Researcher: The site on this HEPN domain-containing protein is mostly helical, with charged side chains lying among hydrophobic ones. A nanobody has to cover the greasy patches while accommodating the charges beside them.

The target sequence is MGTPPNEAVKYRLQRAEEAYHDALTLAESGGWNSCVNRLYYSCFYAVSALLLKDNLSSPKHTGVRGIFNKEYVRTGIISKDHARLYNDLFERRQEADYGDFVYFEESEISPLLPQVKDLLDSITRILVQD

The starting nanobody is QVQLQESGGGLVQAGGSLRLSCAASGTISKLYAMGWYRQAPGKEREFVAAIVFGLITVYADSVKGRFTISRDNAKNTVYLQMNSLKPEDTAVYYCAVFDILRIRSGEYAYWGQGTQVTVSS

In silico complex, binder last:
């Protein structure tokens, strides 16, 4: 049968942390486009865990972003700085995956590493307060 | 079965620092967190800090910015660096392994024996 809701939330958080760890590894080796991809998915899995805790979901990345903005950002549960980070990574990931001649540099991406970590910590804090 | 051994407690002046260690023996599920709770005389046990999956950290508001939790996965050991200590931090500090979604309650946790931290003015 299906995974209990609490277990599914924990698995999504685990995937978020794994993606973040992979982003750190890619940063060490200078793979900045791939690092951006992993940072995006780290945030996506964490945001998806937050939505799932409240029985919300979408099969589309744009749907997840829409619900996240409506239910958590506009309400003040998640800061506007974290919302801008998520949206920026959403845009950069699409550019890296589908844009021609897109090459991200260390100076553009390295500053995002601690910001994503802070977002993961913030989402986890929200999830455990209930 | 998990056994937890705390160390590093003691007496320290206000403004001082201490580092607590907790060694875990046995197998811990990847879906569990490790962390610290504390209990002052006559008060309820309260959450202090947790580390989840090795990188994600959660702190109680009263210690955020002063305490830092870290984990050495190779040694199966968790550390709590406590800086800028205040008399109100005086408590028995317990290491725990617990469900990441029950951090506040500590329900179904495995507990250590505790280590006393006393902060004098």
């Amino acid at each position: 049968m299906g995974t209990p809701p609490n277990e599914a939330v924990k698995y999504r958080l685990q995937r978020a942390e794994e993606a973040y760890h992979d982003a750190l590894t890619l940063a060490e080796s200078g793979g900045w486009n791939s690092c951006v991809n992993r940072l995006y998915y780290s945030c996506f899995y964490a945001v998806s865990a937050l939505l799932l805790k409240d029985n919300l979901s979408s099969p589309k990345h744009t749907g997840v972003r829409g619900i996240f903005n409506k239910e958590y950002v506009r309400t003040g549960i998640i800061s506007k700085d974290h919302a801008r980070l998520y949206n920026d990574l959403f845009e950069r990931r699409q550019e890296a995956d589908y844009g021609d001649f897109v090459y991200f540099e260390e100076s553009e991406i390295s500053p995002l590493l601690p910001q994503v970590k802070d977002l993961l910590d913030s989402i986890t804090r929200i999830l455990v307060q209930d | 079965q998990v056994q937890l051994q705390e160390s590093g407690g003691g007496l320290v002046q206000a403004g001082g620092s201490l580092r607590l260690s907790c060694a875990a023996s046995g197998t811990i599920s990847k879906l569990y967190a490790m962390g610290w709770y504390r209990q002052a005389p006559g008060k309820e046990r309260e959450f202090v800090a947790a580390i989840v999956f090795g990188l994600i950290t959660v702190y109680a508001d009263s210690v955020k910015g002063r305490f830092t939790i870290s984990r050495d996965n190779a040694k199966n050991t968790v550390y709590l660096q406590m800086n800028s200590l205040k008399p109100e931090d005086t408590a028995v500090y317990y290491c725990a392994v617990f469900d990441i979604l029950r951090i506040r309650s500590g329900e179904y946790a495995y507990w250590g024996q505790g280590t006393q931290v006393t902060v004098s003015s």

Modeller: All structures and binding effects here are computed predictions, not laboratory measurements. Numbering runs sequentially along each chain, without an antibody scheme. The binder's CDR2 lies across target residues L13 to H21 and K117 to R125, while its CDR3 reaches N6, V9, K10, L127 and V128. Each design is compared with the running best, initially the starting nanobody.

Researcher: Is binding gained or reduced with I100L, in CDR3?

Modeller: Greatly reduced, in the prediction. Binder I100 rests against target K10, but with leucine no reliable binding pose emerges. The two are equally large and similarly hydrophobic, so moving the branch point may upset the loop's shape.

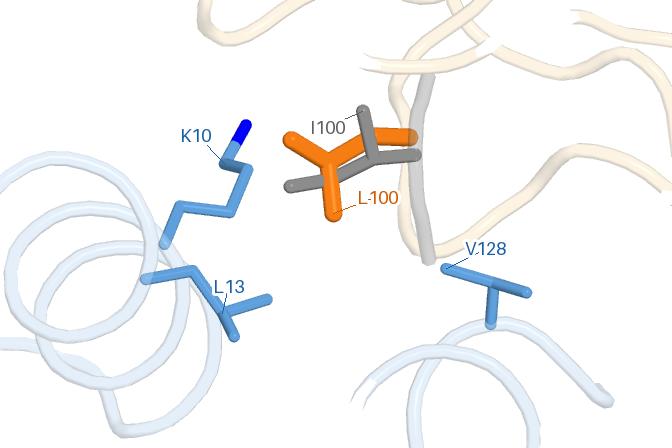
I100L near target K10, L13 and V128, with the old side chain gray, the new one orange and target residues blue. Each close-up shows one of several predicted models, with close polar atoms joined by dashes; only those that persist from model to model count as bonds in the text.

Researcher: Would you expect D99L, next door, to help this binder engage the target?

Modeller: No, it should hinder engagement severely. Binder D99 forms a salt bridge with target K10, though it also lies near the like-charged E7. Leucine removes both attraction and repulsion, and the binder's placement becomes uncertain. The aspartate seems to give more than it costs.

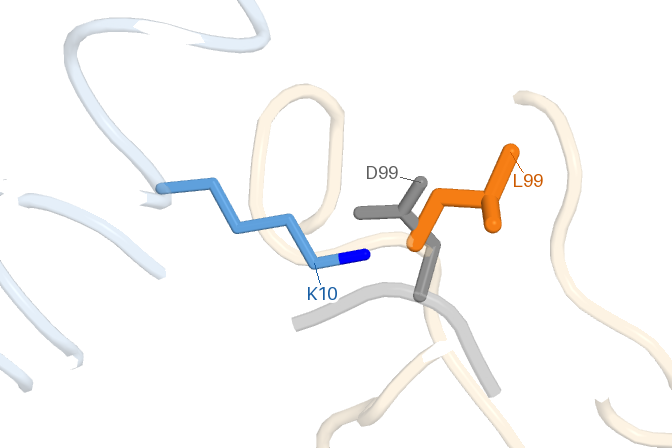
D99L beside target K10.

Researcher: Does I103K, further along CDR3, disrupt association?

Modeller: Yes, association is predicted to suffer. Binder I103 packs against target V128, and the lysine version has no dependable pose. A flexible, charged side chain is probably a poor partner for valine.

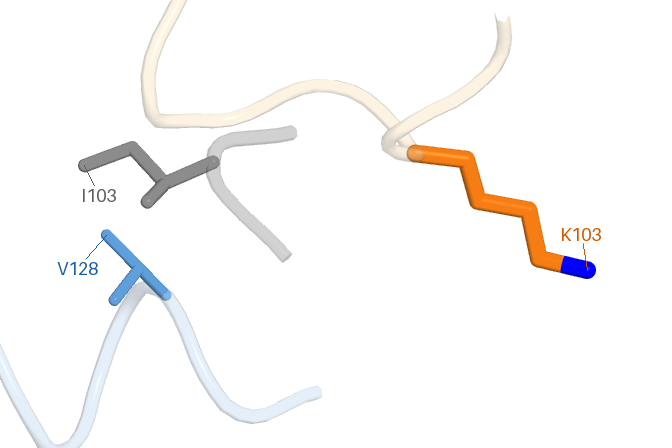
I103K laid onto the earlier pose, beside target V128.

Researcher: Would R104M hurt how this binder sticks?

Modeller: No, it's predicted to help, actually. Binder R104 only grazes target V128, whereas methionine settles against V128 and Q129. In CDR2, binder G54 and I56 also gain backbone hydrogen bonds to target E17. An uncharged, flexible chain plausibly fits this helix end better and lets the whole binder seat more closely. This design becomes the running best.

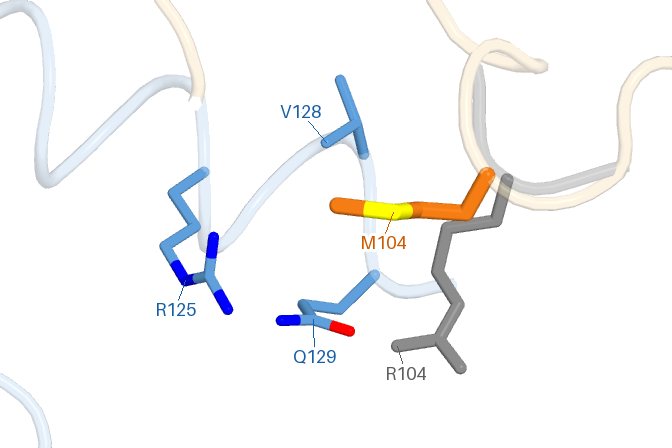
R104M near target R125, V128 and Q129.

Researcher: With M104 in place, is binding gained or reduced with I100L?

Modeller: Predicted binding again falls sharply. Isoleucine's contact with target K10 gives way to an unresolved pose, so leucine fares poorly in both backgrounds.

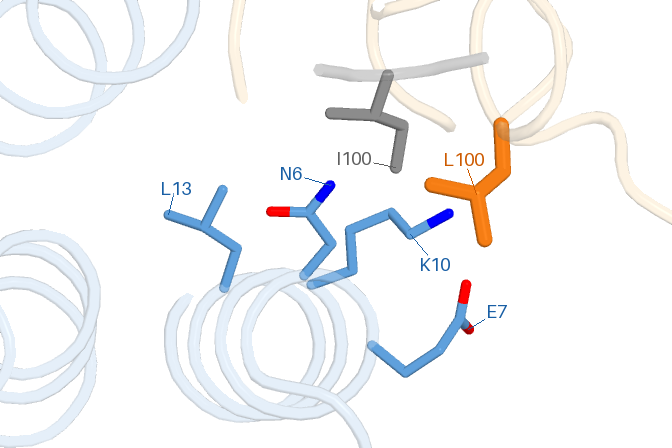
I100L laid onto the earlier pose, near target N6, E7, K10 and L13.

Researcher: Would you expect F53N, in CDR2, to help engagement?

Modeller: No, it should be a major hindrance. The ring of binder F53 covers target L13, Q14 and E17. Asparagine is small and polar, likely unable to cover that stretch of helix, and no convincing complex results.

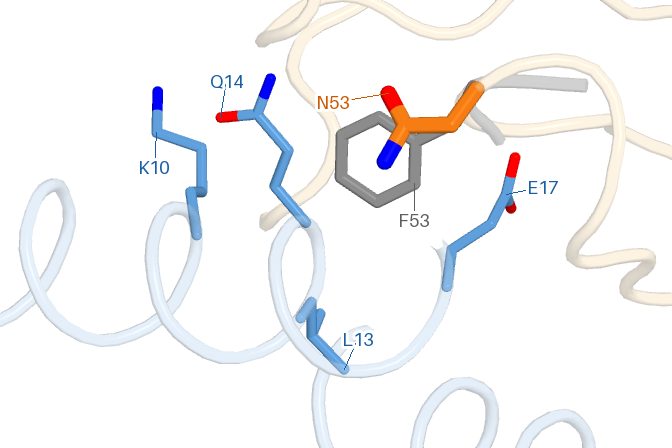
F53N laid onto the earlier pose, near target K10, L13, Q14 and E17.

Researcher: Does L55A, in the same loop, disrupt association?

Modeller: Yes, the predicted disruption is large. Binder L55 nestles against target E17, Y20 and H21, with backbone hydrogen bonds to E17 and K117. Alanine could in principle keep those bonds, yet the pose is no longer trustworthy, which suggests that leucine's bulk helps hold the backbone in place.

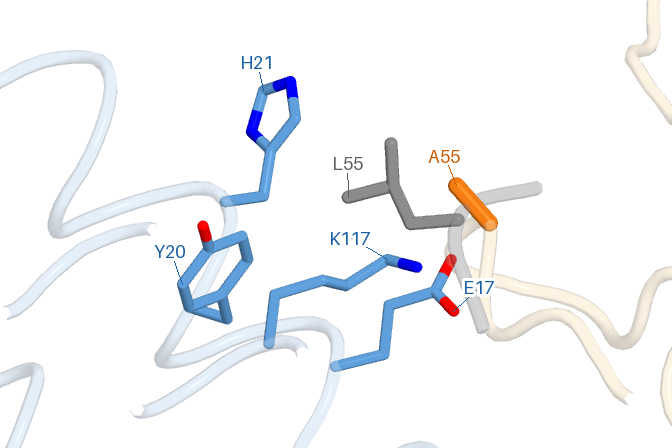
L55A laid onto the earlier pose, near target E17, Y20, H21 and K117.

Researcher: Would F53L hurt how the binder sticks?

Modeller: Yes, it's predicted to hurt badly. Leucine offers a hydrophobic replacement for the ring over target L13, Q14 and E17, but yields no settled arrangement. Greasiness alone seems insufficient, and a broad, flat face may matter.

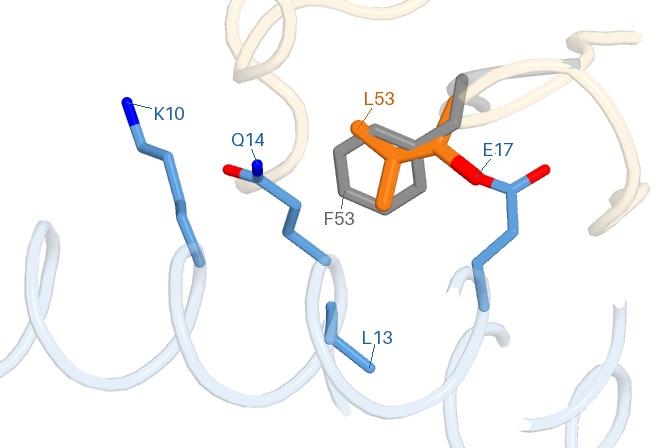
F53L near target K10, L13, Q14 and E17.

Researcher: Is binding gained or reduced with D99S?

Modeller: Heavily reduced, as modelled. Serine is polar but cannot reproduce binder D99's salt bridge to target K10, and the binding mode becomes unclear. Since leucine also loses here, the carboxylate probably matters, either for meeting K10 or for organizing CDR3.

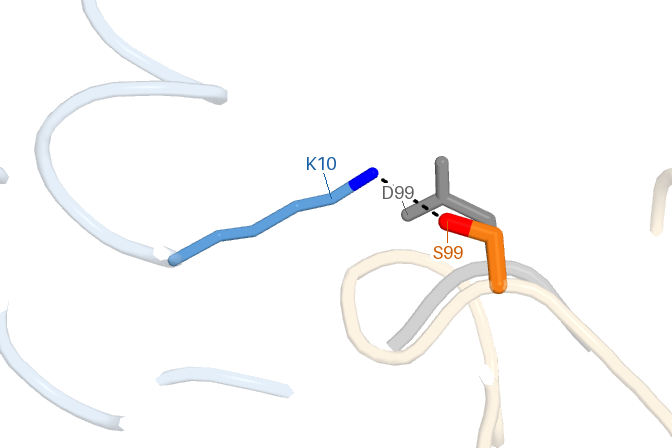
D99S beside target K10.

Researcher: Would you expect F53H to help engagement?

Modeller: No, engagement should be far poorer. Histidine keeps a flat ring, but a smaller, more polar one, and no credible pose replaces the packing on target L13, Q14 and E17. Together, the three substitutions suggest this spot needs size, flatness and hydrophobicity at once.

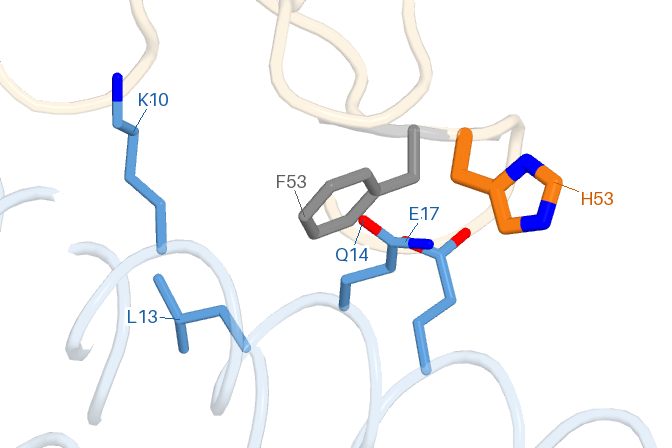
F53H near target K10, L13, Q14 and E17.

Researcher: Does I103A disrupt association?

Modeller: Yes, the computed association weakens. Alanine loses isoleucine's hold on target V128 and makes no consistent contact of its own. Binder I100 picks up V128 and binder L101 picks up target L127, but that apparently doesn't compensate.

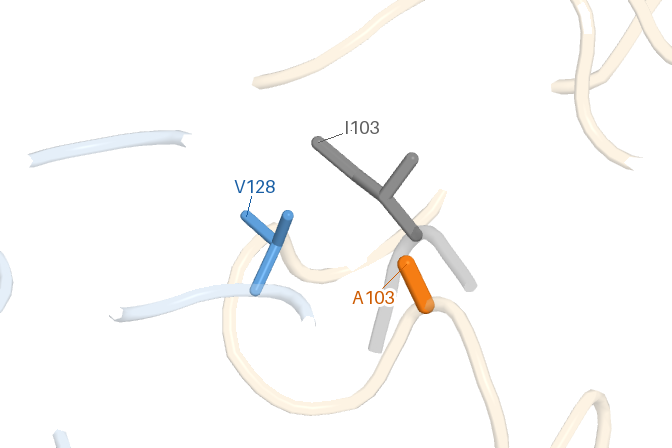
I103A beside target V128.

Researcher: Would I56Y, in CDR2, hurt how the binder sticks?

Modeller: Yes, considerably, according to the prediction. Binder I56 fits against target L120 and T124 while its backbone hydrogen-bonds to E17. With tyrosine, the binder cannot be placed with confidence. The ring may be too bulky for this spot between helices.

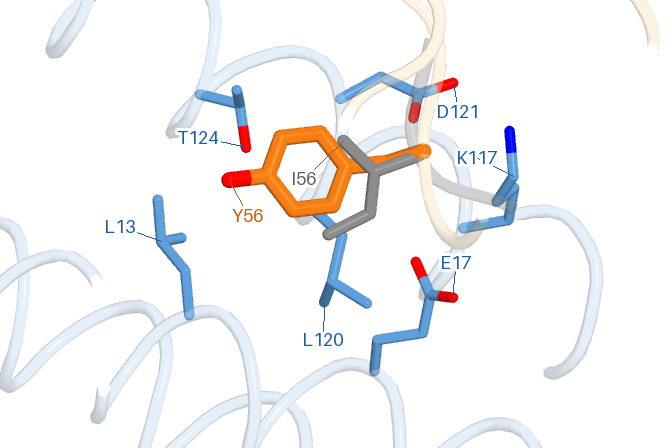
I56Y laid onto the earlier pose, near target L13, E17, K117, L120, D121 and T124.

Researcher: Is binding gained or reduced with I103L?

Modeller: Reduced, in the model. Leucine touches target V128 just as isoleucine does, so the contacts don't explain the loss. With lysine and alanine also behind, isoleucine's particular shape may be what suits this position.

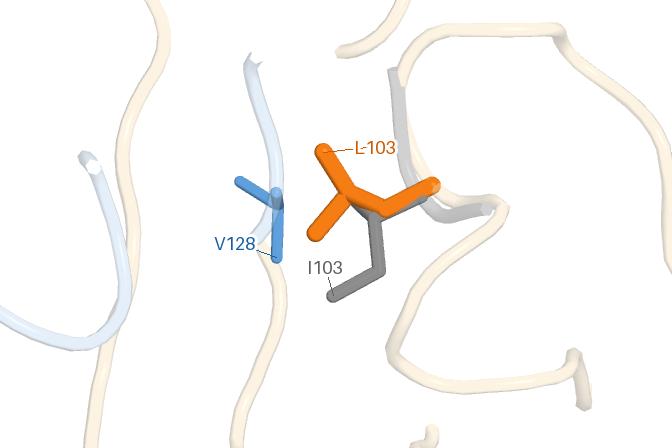
I103L beside target V128.

Researcher: Would you expect G54Y, in CDR2, to help engagement?

Modeller: Yes, it should help. Binder residue 54 makes a backbone hydrogen bond to target E17 as either glycine or tyrosine, and the ring adds no evident contact, so the cause is unclear. Replacing glycine might stiffen the loop in a useful shape. Y54 joins M104 in the running best.

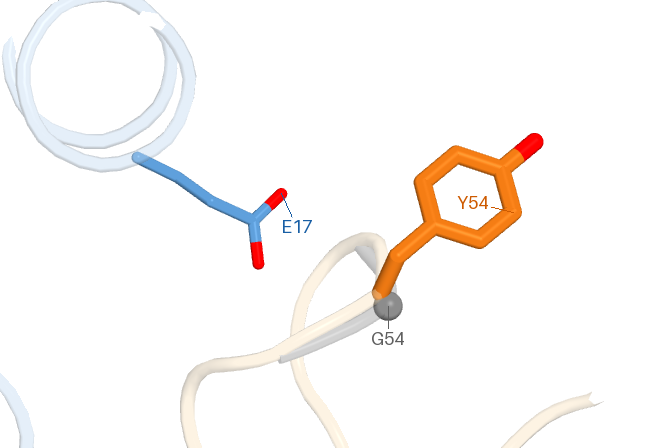
G54Y beside target E17.

Researcher: Does I56R disrupt association?

Modeller: Yes, severe disruption is predicted. Target E17 and D121 are nearby acids, but arginine has to take over binder I56's hydrophobic seat on L120 and T124, and no firm pose is found. As with tyrosine, the likely problem is a larger, more polar group where a compact one fits.

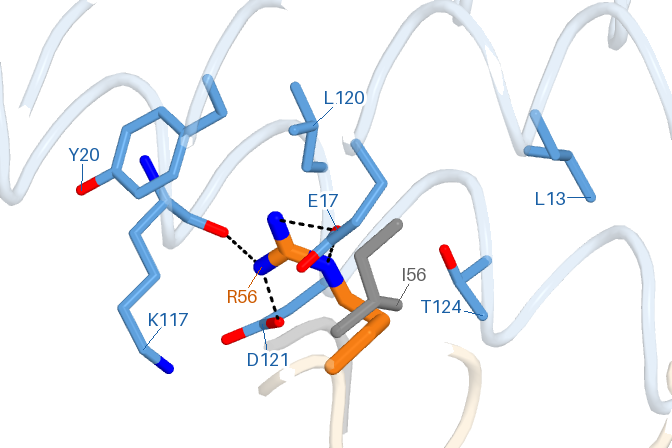
I56R near target L13, E17, Y20, K117, L120, D121 and T124.

Researcher: Would I100K hurt how the binder sticks?

Modeller: No, it's expected to help. Lysine only brushes target K10, where isoleucine packs against it, and the surroundings rearrange. Binder Y32 replaces L31 against K10, binder D99 trades its salt bridge for a backbone hydrogen bond to K10, and binder V52 gains contact with target T124. The benefit seems indirect: lysine may favor exposure to water and let the loop reseat in a way leucine doesn't. It also shows that the salt bridge is dispensable in this arrangement. K100 is carried forward.

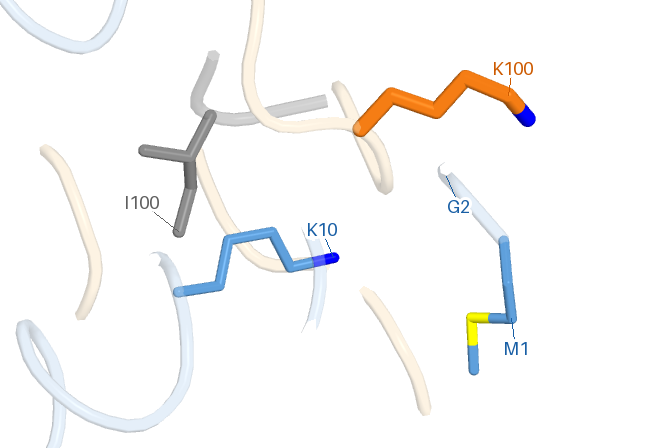
I100K with the old binder laid onto the new pose, near target M1, G2 and K10.

Researcher: Which design is best overall?

Modeller: The one combining R104M, G54Y and I100K. Its predicted binding is far better than the starting nanobody's, and its interface is modelled with confidence.

Its sequence is QVQLQESGGGLVQAGGSLRLSCAASGTISKLYAMGWYRQAPGKEREFVAAIVFYLITVYADSVKGRFTISRDNAKNTVYLQMNSLKPEDTAVYYCAVFDKLRIMSGEYAYWGQGTQVTVSS

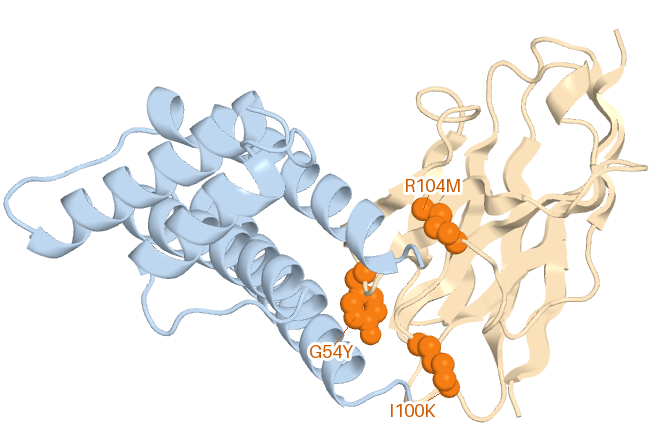
The final complex, with the target pale blue, the binder pale orange and the changed side chains as orange spheres.

Researcher: What does this target want from a binder?

Modeller: The predictions favor a closely fitted CDR2: phenylalanine at binder position 53 over target L13, Q14 and E17, leucine at 55 against H21, and isoleucine at 56 on L120 and T124. Tyrosine is preferred to glycine at 54, and the backbone of 54 to 56 hydrogen-bonds to target E17. Binder T57 bonds to target K117 and D121, and the framework's D61 pairs with target R125, though no change tests those contacts.

In CDR3, they favor aspartate at 99 and lysine at 100, with L101 lying on target N6, V9, K10 and L127. Isoleucine at 103 and methionine at 104 meet target V128 through both side-chain packing and backbone hydrogen bonds.

They argue against smaller side chains at binder positions 53, 55 and 103, bulkier ones at 56, positive charge at 103 or 104, and replacing the acid at 99. Even swapping isoleucine for leucine is predicted to weaken binding at 100 and 103, so shape appears to count as much as hydrophobicity.